# Design review: a minibinder against an Aeromonas GIY-YIG nuclease family protein

Target, a GIY-YIG nuclease family protein from Aeromonas: MCRSNATVVKVHILNNITEAQVKQAKFFVYGYLFDKEKFYVGMTNDLVTRYDEHYRGAYNSSDRGCNCNVKSAFKANVPKVYLIGVAETKKECQNLEAQAISFYSKGNLNHRQETHKITDKKYSFNRSEHMSIEFTAKKNKDKSQMNQYKAKDREKLLCKIVGTPQRKRVQCIEGKHKGLFVSCSKKEREIHEIGAKVYIRATINSAGNQLVAPVADKFIPVE

Starting binder: MLKKLLLQNEKGNFFNVYIYEEDGHKKLDIELASDPSKYTHLEEVDSIEEAEEIAKEEIEKQN

Computed backbone of the complex, before any changes:
């Protein structure tokens, strides 16, 4: 585990991959650069999950998902993360990965895998980044995060039940938080009709875009 | 953790999407991947399928 409640991972995009291609891809070939020298190549259908598996494997002796060389590199430092390529099928991605290993892999971090059905398609690779994205792997919430919405910070807010019968939402309708939605009990939302007005004790979140009420709290009737 | 996703909206922004249980409740937690302090969305849901549908809808509302 890192020292914070969240791990932020900046993914550097190579080989002129566009945002549209990332959105449509089913499979990804990724790279980890350690110590500005060693480079590991892998493939996945879920970049966030795969990073978390490698990270947890480095710090959990019972995890069997990581090879020893990558596990040791993760213990030493957090790598620079790259997206090397995308693919629509697992077979395409395996061919892309094999060629990417040949071009990028350094420092004996990759184990060889034999690929018997490599296609004739050739991929072009370079080392030039053209953009990056950041993502956060969600960790299990701890007690300190649960305490950030303290009862003393809550305000009694006039709200209205809005949305559809299938998805009722609660929206603050007056004051400085007018227009903001309330994270609150689904059970309490369901027992009130759309259009109903209620008071809810809530506080603003750190992003400033949502009000938060405990799921255990009941709505307070108007009237 | 029940499910993690990395989703992109029509405007090209990436979002981390977490679906988990906390204190017996299923929760959807969405954040802007580039800077979670600029956008988060927390919502109690009944199922993973519902959470995914909501997440796809919610991320399209962001710039």
């Amino acid at each position: 585990m890192c020292r914070s409640n969240a791990t932020v991972v900046k993914v550097h995009i190579l080989n002129n991959i566009t945002e549209a291609q990332v959105k449509q891809a089913k499979f990804f070939v990724y790279g980890y650069l350690f110590d500005k020298e060693k480079f590991y190549v892998g493939m996945t259908n879920d970049l966030v999950t795969r990073y978390d598996e490698h990270y947890r494997g480095a710090y959990n002796s019972s995890d069997r998902g990581c090879n020893c060389n990558v596990k040791s590199a993760f213990k030493a430092n957090v790598p620079k993360v790259y997206l090397i390529g995308v693919a629509e099928t697992k077979k395409e991605c395996q061919n892309l990965e094999a060629q990417a290993i040949s071009f990028y892999s350094k420092g004996n971090l990759n184990h060889r895998q034999e690929t018997h059905k490599i296609t004739d398609k050739k991929y072009s690779f370079n080392r030039s980044e053209h953009m990056s994205i950041e993502f956060t792997a969600k960790k299990n919430k701890d007690k300190s995060q649960m305490n950030q919405y303290k009862a003393k910070d809550r305000e009694k807010l006039l709200c209205k039940i809005v949305g559809t019968p299938q998805r009722k939402r609660v929206q603050c309708i007056e004051g400085k938080h007018k227009g903001l939605f309330v994270s609150c009990s689904k059970k309490e939302r369901e027992i009130h009709e759309i259009g109903a007005k209620v008071y809810i004790r809530a506080t603003i979140n750190s992003a400033g875009n949502q009000l938060v009420a405990p799921v255990a709290d009941k709505f307070i009737p108007v009237e | 953790m029940l499910k993690k996703l990395l989703l992109q909206n029509e405007k090209g922004n990436f979002f981390n999407v977490y679906i988990y249980e906390e204190d017996g409740h299923k929760k959807l937690d969405i954040e802007l991947a580039s800077d979670p302090s600029k956008y988060t969305h927390l919502e109690e849901v009944d199922s993973i399928e519902e959470a995914e549908e909501i997440a796809k809808e919610e991320i399209e509302k962001q710039n």

All structures were computed, as was every judgment of whether a mutation strengthened, weakened or preserved binding; nothing was measured.

## Round 1: Y39R/E44F

Taken as a pair, Y39R/E44F appeared to disfavor predicted binding strongly, and the starting design remained the reference. Both positions lay on the binder's fourth strand. Y39 had only grazed target A207 and N209, whereas E44 had hydrogen-bonded to the backbone of target K186, rested against K186 and V215, and made a backbone hydrogen bond to R189. The variant could not be placed reliably on the target. Losing a carboxylate in this basic patch was a plausible cause, although the new arginine may also have contributed.

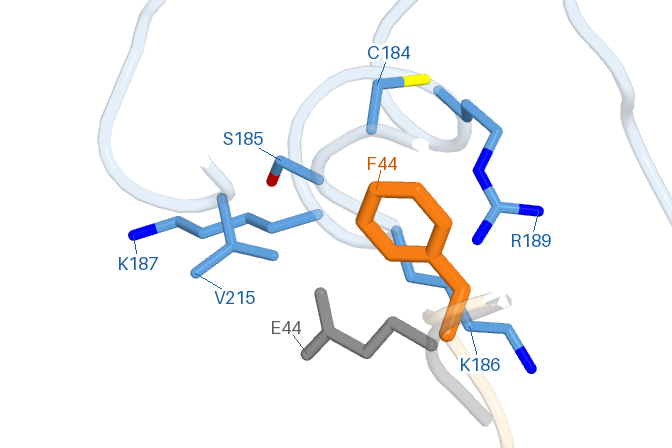
Binder E44F near target K186, R189 and V215, with the old side chain in gray, the new one in orange and target residues in blue. Dashes in these pictures mark polar contacts in a single prediction; the discussion ignores those that don't recur across predictions.

## Round 2: M1F/E43Y/I54S

Swapping in M1F/E43Y/I54S was predicted to leave a much weaker binder. M1 had no stable target contact, but E43, on the fourth strand, had formed salt bridges with target R167 and R189, and I54, on the helix, had leaned on R167. Tyrosine removed the charge and serine most of the nonpolar surface. No dependable complex emerged, perhaps because R167 lost both kinds of support at once.

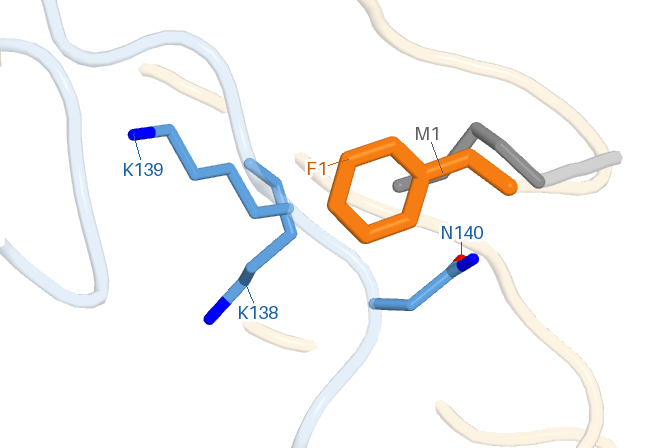
Binder M1F with target K138, K139 and N140.

## Round 3: Y39F

Y39F was expected to strengthen the complex, and it became the reference. Where tyrosine had brushed the target loop carrying A207 and N209, phenylalanine packed against N209 in a shifted pose. The residues differ only by a hydroxyl, so the ring may have settled more easily without a polar group to accommodate.

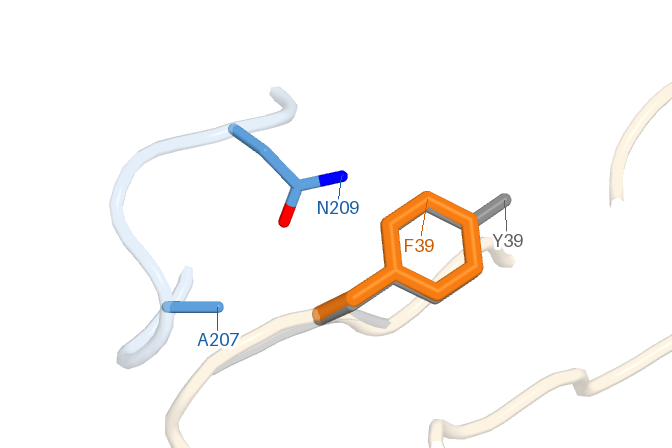
Binder Y39F beside target A207 and N209.

## Round 4: E22D

As far as predicted binding went, E22D was highly detrimental and was set aside. The mutation shortened an acidic side chain on the binder's second strand. The pose moved, but neither glutamate nor aspartate held a lasting contact with the target, so the contacts did not explain the loss.

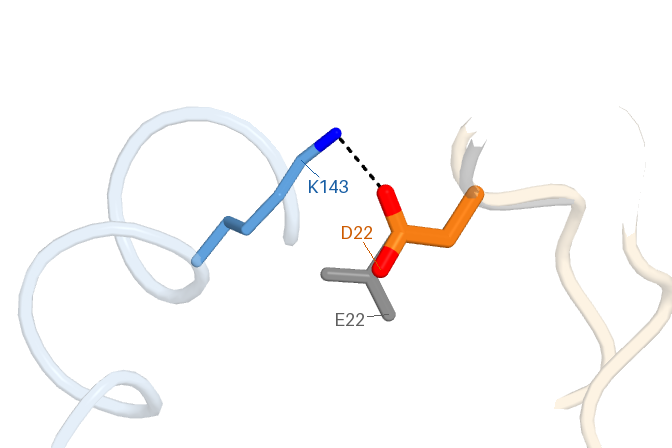
Binder E22D with target K143.

## Round 5: E58I/K61M

Swapped into the reference, E58I/K61M impaired modelled binding and was not kept. On the binder's helix, E58 had made salt bridges with target R167 and R169, while K61 had placed a like charge close to them. In the altered pose, I58 only skimmed these arginines and M61 only skimmed R169. Any relief from removing the lysine was apparently too small to pay for the lost ion pairs.

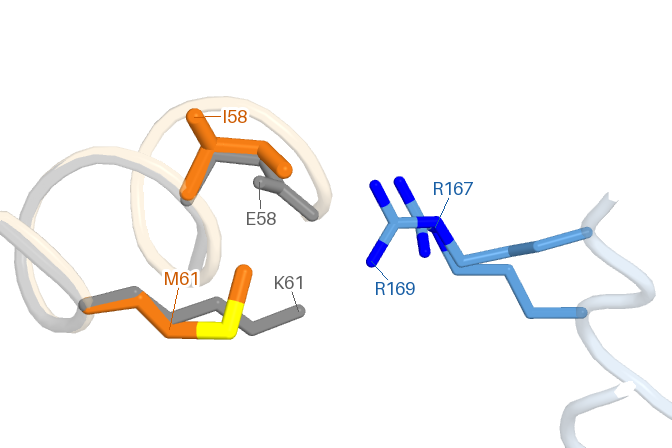
Binder E58I/K61M opposite target R167 and R169.

## Round 6: L42K

L42K pushed predicted binding sharply downward, leaving the reference unchanged. L42, on the fourth strand, had made backbone hydrogen bonds to target S183 and Q210 and laid its side chain against S183. With lysine there, no convincing pose was found. Lysine offers the same backbone groups, so the difficulty probably lay in fitting a long, charged side chain into these surroundings.

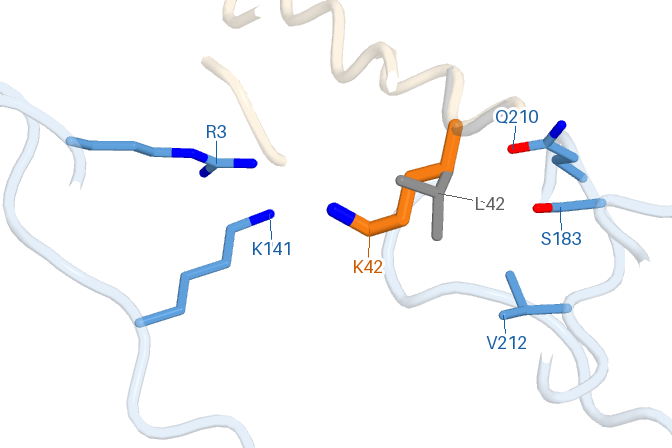
Binder L42K near target K141, S183, Q210 and V212.

## Round 7: Y20R

Taken on its own, Y20R appeared to disfavor binding in the computed complex and was dropped. Neither residue at this second-strand position touched the target consistently, though the pose changed. The contacts gave no explanation; extra positive charge near a basic target was one possibility.

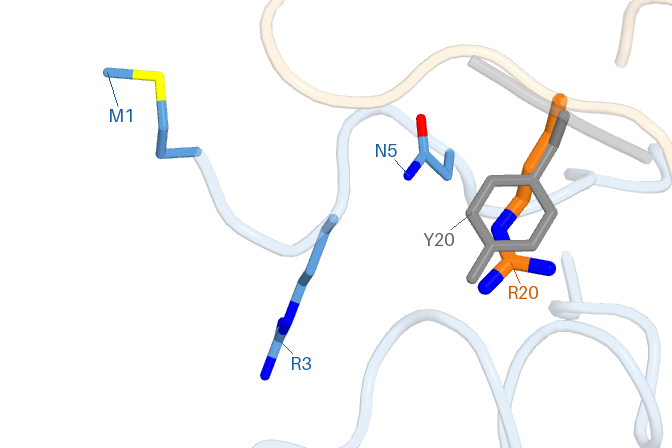
Binder Y20R with target M1, R3 and N5.

## Round 8: F14K/E44Q

Swapping in F14K/E44Q left a far weaker predicted binder, with no trustworthy pose. F14, on the second strand, had rested on target T49, and lysine replaced that aromatic surface with a charge. Glutamine kept the size of E44 and some hydrogen-bonding ability, but gave up its negative charge beside target K186 and R189. The result again suggested a need for that charge, though F14K could have been responsible.

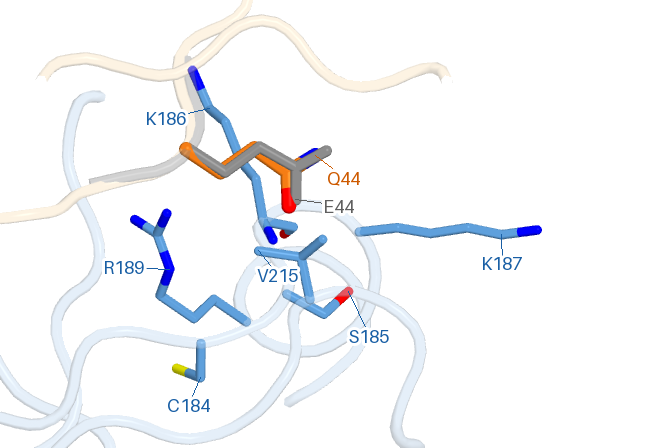
Binder E44Q near target S185, K186, R189 and V215.

## Round 9: K27L/D29Y/L42K

K27L/D29Y/L42K was expected to strengthen the complex, and all three mutations joined Y39F in the reference. On the third strand, L27 touched target V215 more lightly than K27 had, and Y29 surrendered the D29 salt bridge to target K141 without gaining a stable contact. K42 kept the backbone hydrogen bonds to S183 and Q210 and added a hydrogen bond to target N147. The pose shifted, and binder Y20 came to lie against target M146.

L42K alone had been strongly unfavorable, so its effect depended on the accompanying mutations. Removing a lysine from the adjacent strand may have helped accommodate it, but the separate contributions were unresolved.

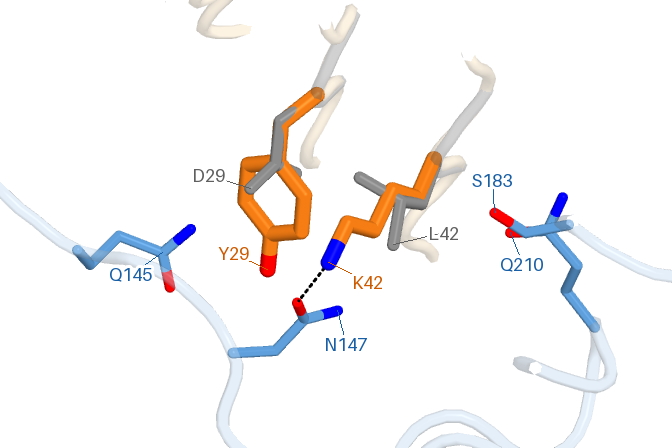
Binder D29Y/L42K with target Q145, N147, S183 and Q210.

## Round 10: Q8S/E44Q/E50D

For predicted binding, Q8S/E44Q/E50D was severely detrimental, and no reliable complex formed. Q8 had no persistent target contact, but E44 had packed against target K186 and E50, on the helix, had formed a salt bridge with it. Neutralizing one acid and shortening the other probably undermined that site. Every variant lacking E44 had now fared very poorly, though always with other mutations present.

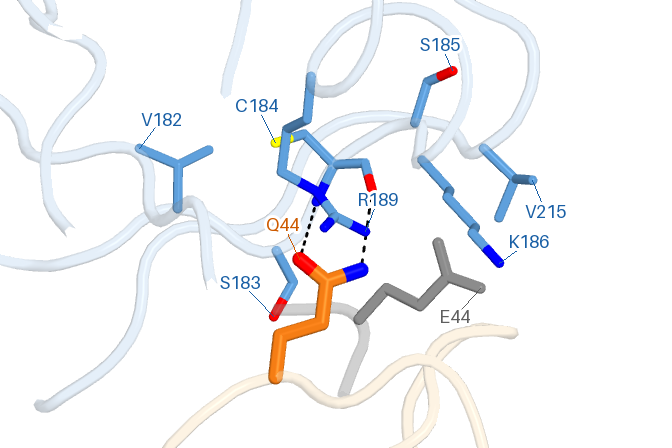
Binder E44Q with target S183, K186, R189 and V215.

## Round 11: E57L

Swapped into the reference, E57L did not appreciably alter modelled binding and was not carried forward. The helix lost a salt bridge to target R167, the pose adjusted, and leucine found no regular partner. This ion pair seemed dispensable, perhaps because binder E43 and E58 were also available to R167.

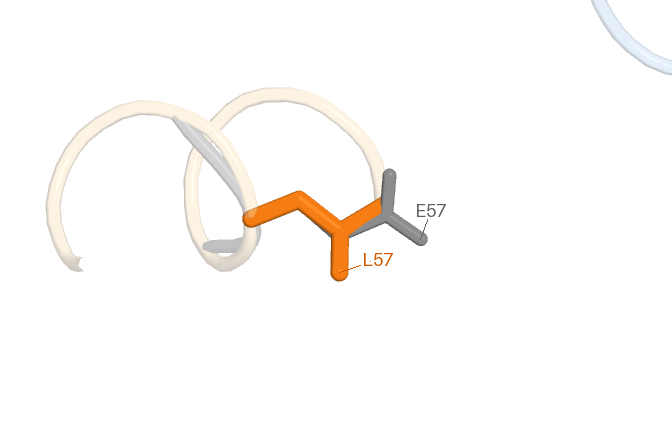
Binder E57L, with no target residue close enough to be drawn.

## Round 12: E31K/P36R/D46E

E31K/P36R/D46E moved predicted binding downward and was discarded. Position 31 had no steady contact before or after, and R36 grazed target A207 much as proline had. In the loop after the fourth strand, E46 still lay against target K186 but lacked the salt bridge that D46 had made. Binder K42 gained packing on target S183 as the pose shifted. The longer acid may have been poorly placed, and the added positive charge may also have hurt.

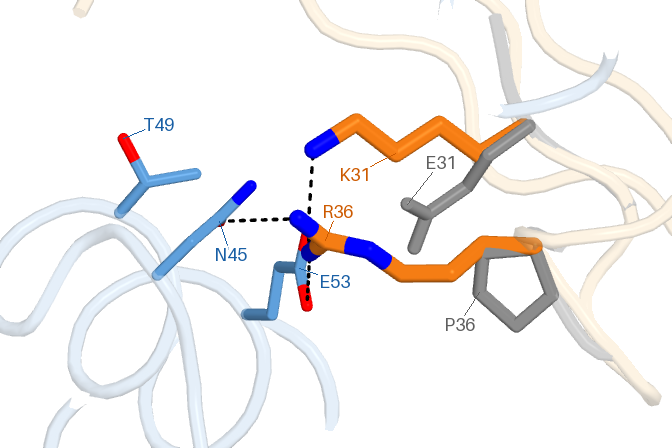
Binder E31K/P36R with target N45, T49 and E53.

## Round 13: D46W

On its own, D46W appeared to disfavor predicted binding heavily, and the variant had no credible pose. A small acid that both packed against and paired with target K186 had become a bulky, neutral ring system. This single mutation showed that the position mattered, without separating lost charge from crowding or a disturbed loop.

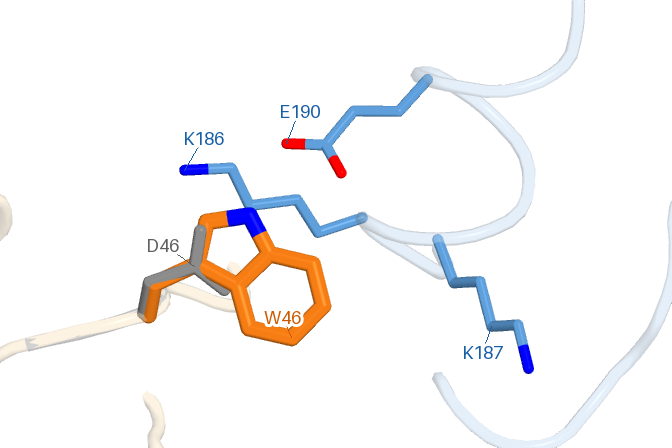
Binder D46W near target K186, K187 and E190.

## Round 14: E50P

Swapping in E50P was predicted to leave a weaker binder, so the reference stood. The salt bridge to target K186 disappeared, and proline made no lasting contact. The pose also moved, and binder K42 lost its hydrogen bond to target N147. Besides removing the charge, proline may have distorted the helix, since it lacks a backbone NH.

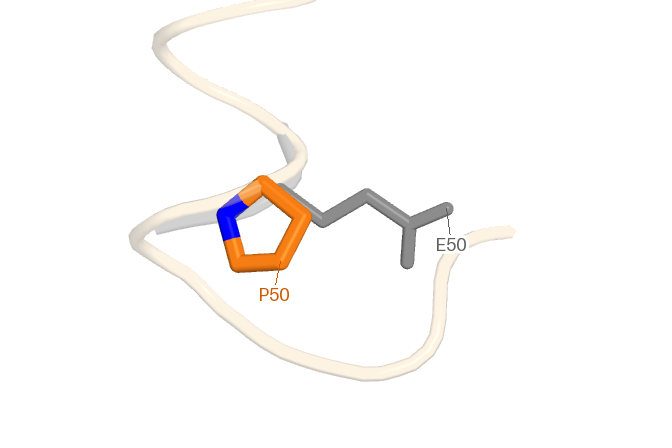
Binder E50P, with no target residue within drawing distance.

## Round 15: E31L/D46Y

E31L/D46Y was expected to weaken the complex greatly, and the binder could not be positioned with confidence. E31 had no stable contact to lose, whereas D46 had supplied packing and a salt bridge to target K186. The resemblance to D46W suggested that this loop tolerated aromatics poorly, although E31L was not tested separately.

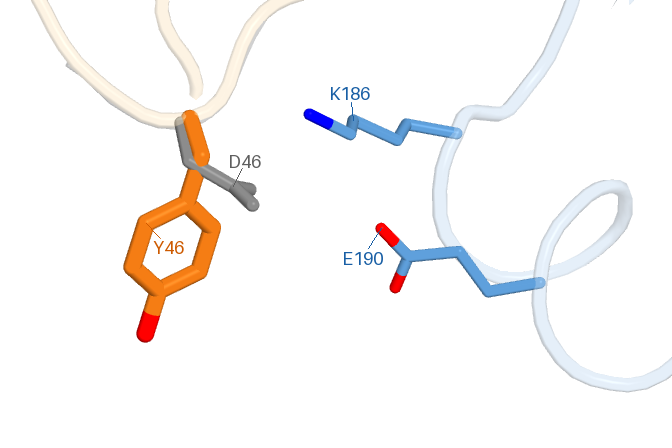
Binder D46Y beside target K186 and E190.

## Round 16: E22D

As far as predicted binding went, E22D was beneficial this time and entered the reference. E22 had held no steady contact, but D22 packed against target K143 and hydrogen-bonded to N147, both helical residues. In the new pose, binder Y20 also hydrogen-bonded to N147, and binder E31 met target K141.

The same mutation had been very costly in round 4, before K27L/D29Y/L42K. Those mutations had brought Y20 against the target helix, which may have put the shorter acid in a useful position.

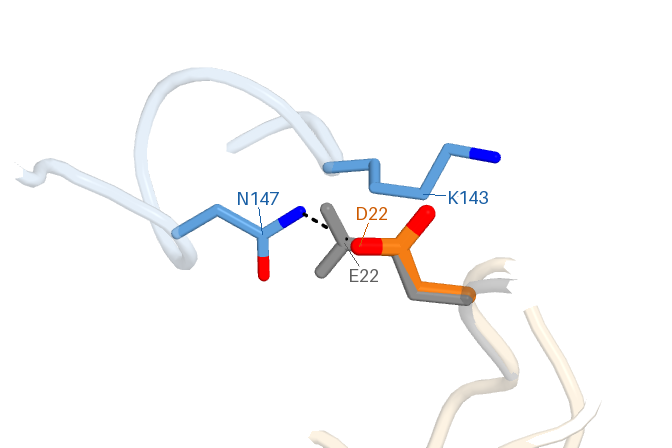
Binder E22D next to target K143 and N147.

## Round 17: L6F/K56R

Swapped into the reference, L6F/K56R boosted modelled binding, and both mutations were kept. F6, on the first strand, lost the contact that leucine had made with target T49, and position 56, on the helix, had no regular target contact as either residue. Binder K42 also lost its hydrogen bond to target N147. The contacts therefore did not account for the gain, which might have arisen within the binder's own fold.

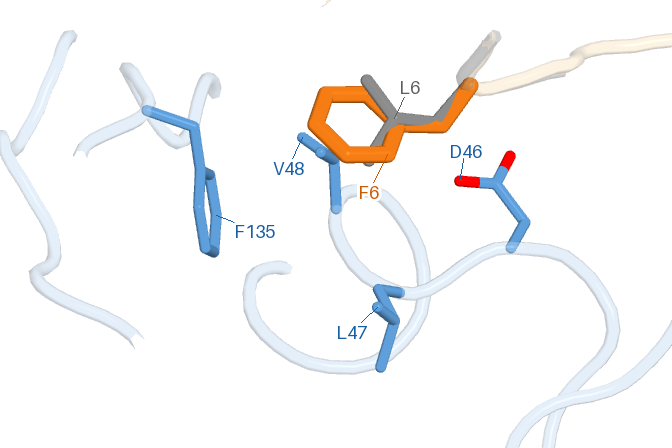
Binder L6F with target D46, L47, V48 and F135.

## Round 18: M1K/E10R/E31R

M1K/E10R/E31R pushed predicted binding steeply downward and was not adopted. In the reference, binder M1 rested on target M146, E31 formed a salt bridge with target K141, and E10 had no stable contact. None of the new basic residues engaged the target steadily. As the pose shifted, binder K4 left target T49, Y29 left K141, and E21 lost its backbone hydrogen bond to K143. Added positive charge facing the target's lysines was a likely contributor.

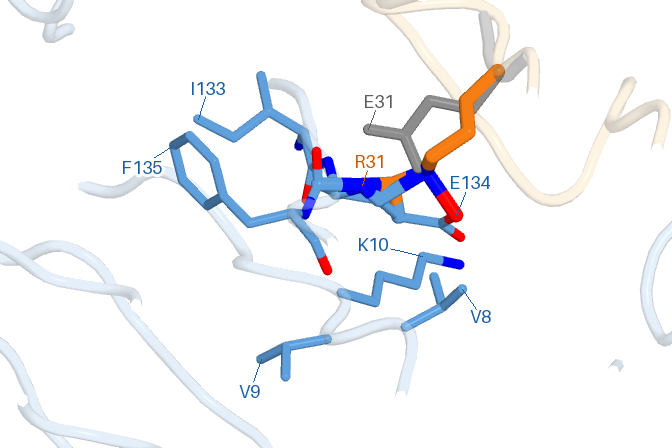
Binder E31R with target V8, K10, E134 and F135.

## The resulting design

The best design was the round 17 reference, carrying L6F/E22D/K27L/D29Y/Y39F/L42K/K56R. Its interface was modelled with confidence, and its predicted binding was far better than that of the starting design.

Final binder: MLKKLFLQNEKGNFFNVYIYEDDGHKLLYIELASDPSKFTHKEEVDSIEEAEEIAREEIEKQN

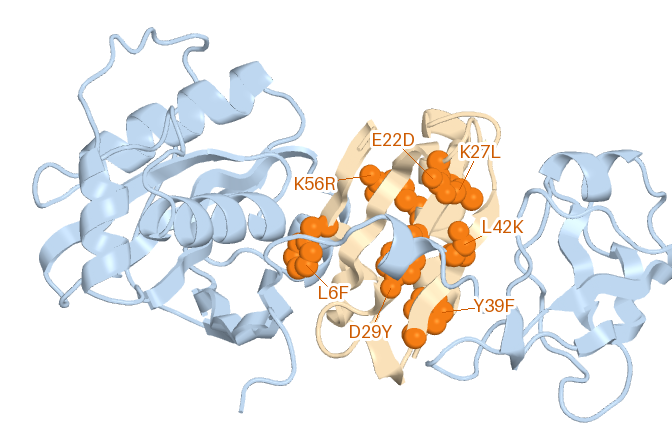
The whole final complex, with the target in pale blue, the binder in pale orange and side chains differing from the start as orange spheres.

## What the target wants from a binder

The predictions favored acidic side chains facing the target's basic residues. Around target K186 and R189, these were binder E44, D46 and E50, with the most direct evidence for D46 and E50. Binder E43 and E58 paired with the arginines around target R167, supported by nonpolar I54, while E57 was replaceable.

The binder's fourth strand was anchored by backbone hydrogen bonds from positions 40, 42 and 44 to target N209, S183, Q210 and R189, with phenylalanine preferred to tyrosine at 39. Target K141, K143, M146 and N147 formed a further patch, met by aromatic Y18, Y20 and Y29, nonpolar M1, and acidic D22 and E31. D22 and K42 were favored only in the background containing L27 and Y29, so they were best treated as a set with those residues.

The predictions argued against aromatics at binder position 46, proline at 50, and combinations that removed E43, E44 or E58. They also generally disfavored extra positive charge, particularly arginine at 20 and combinations placing a basic residue at 31.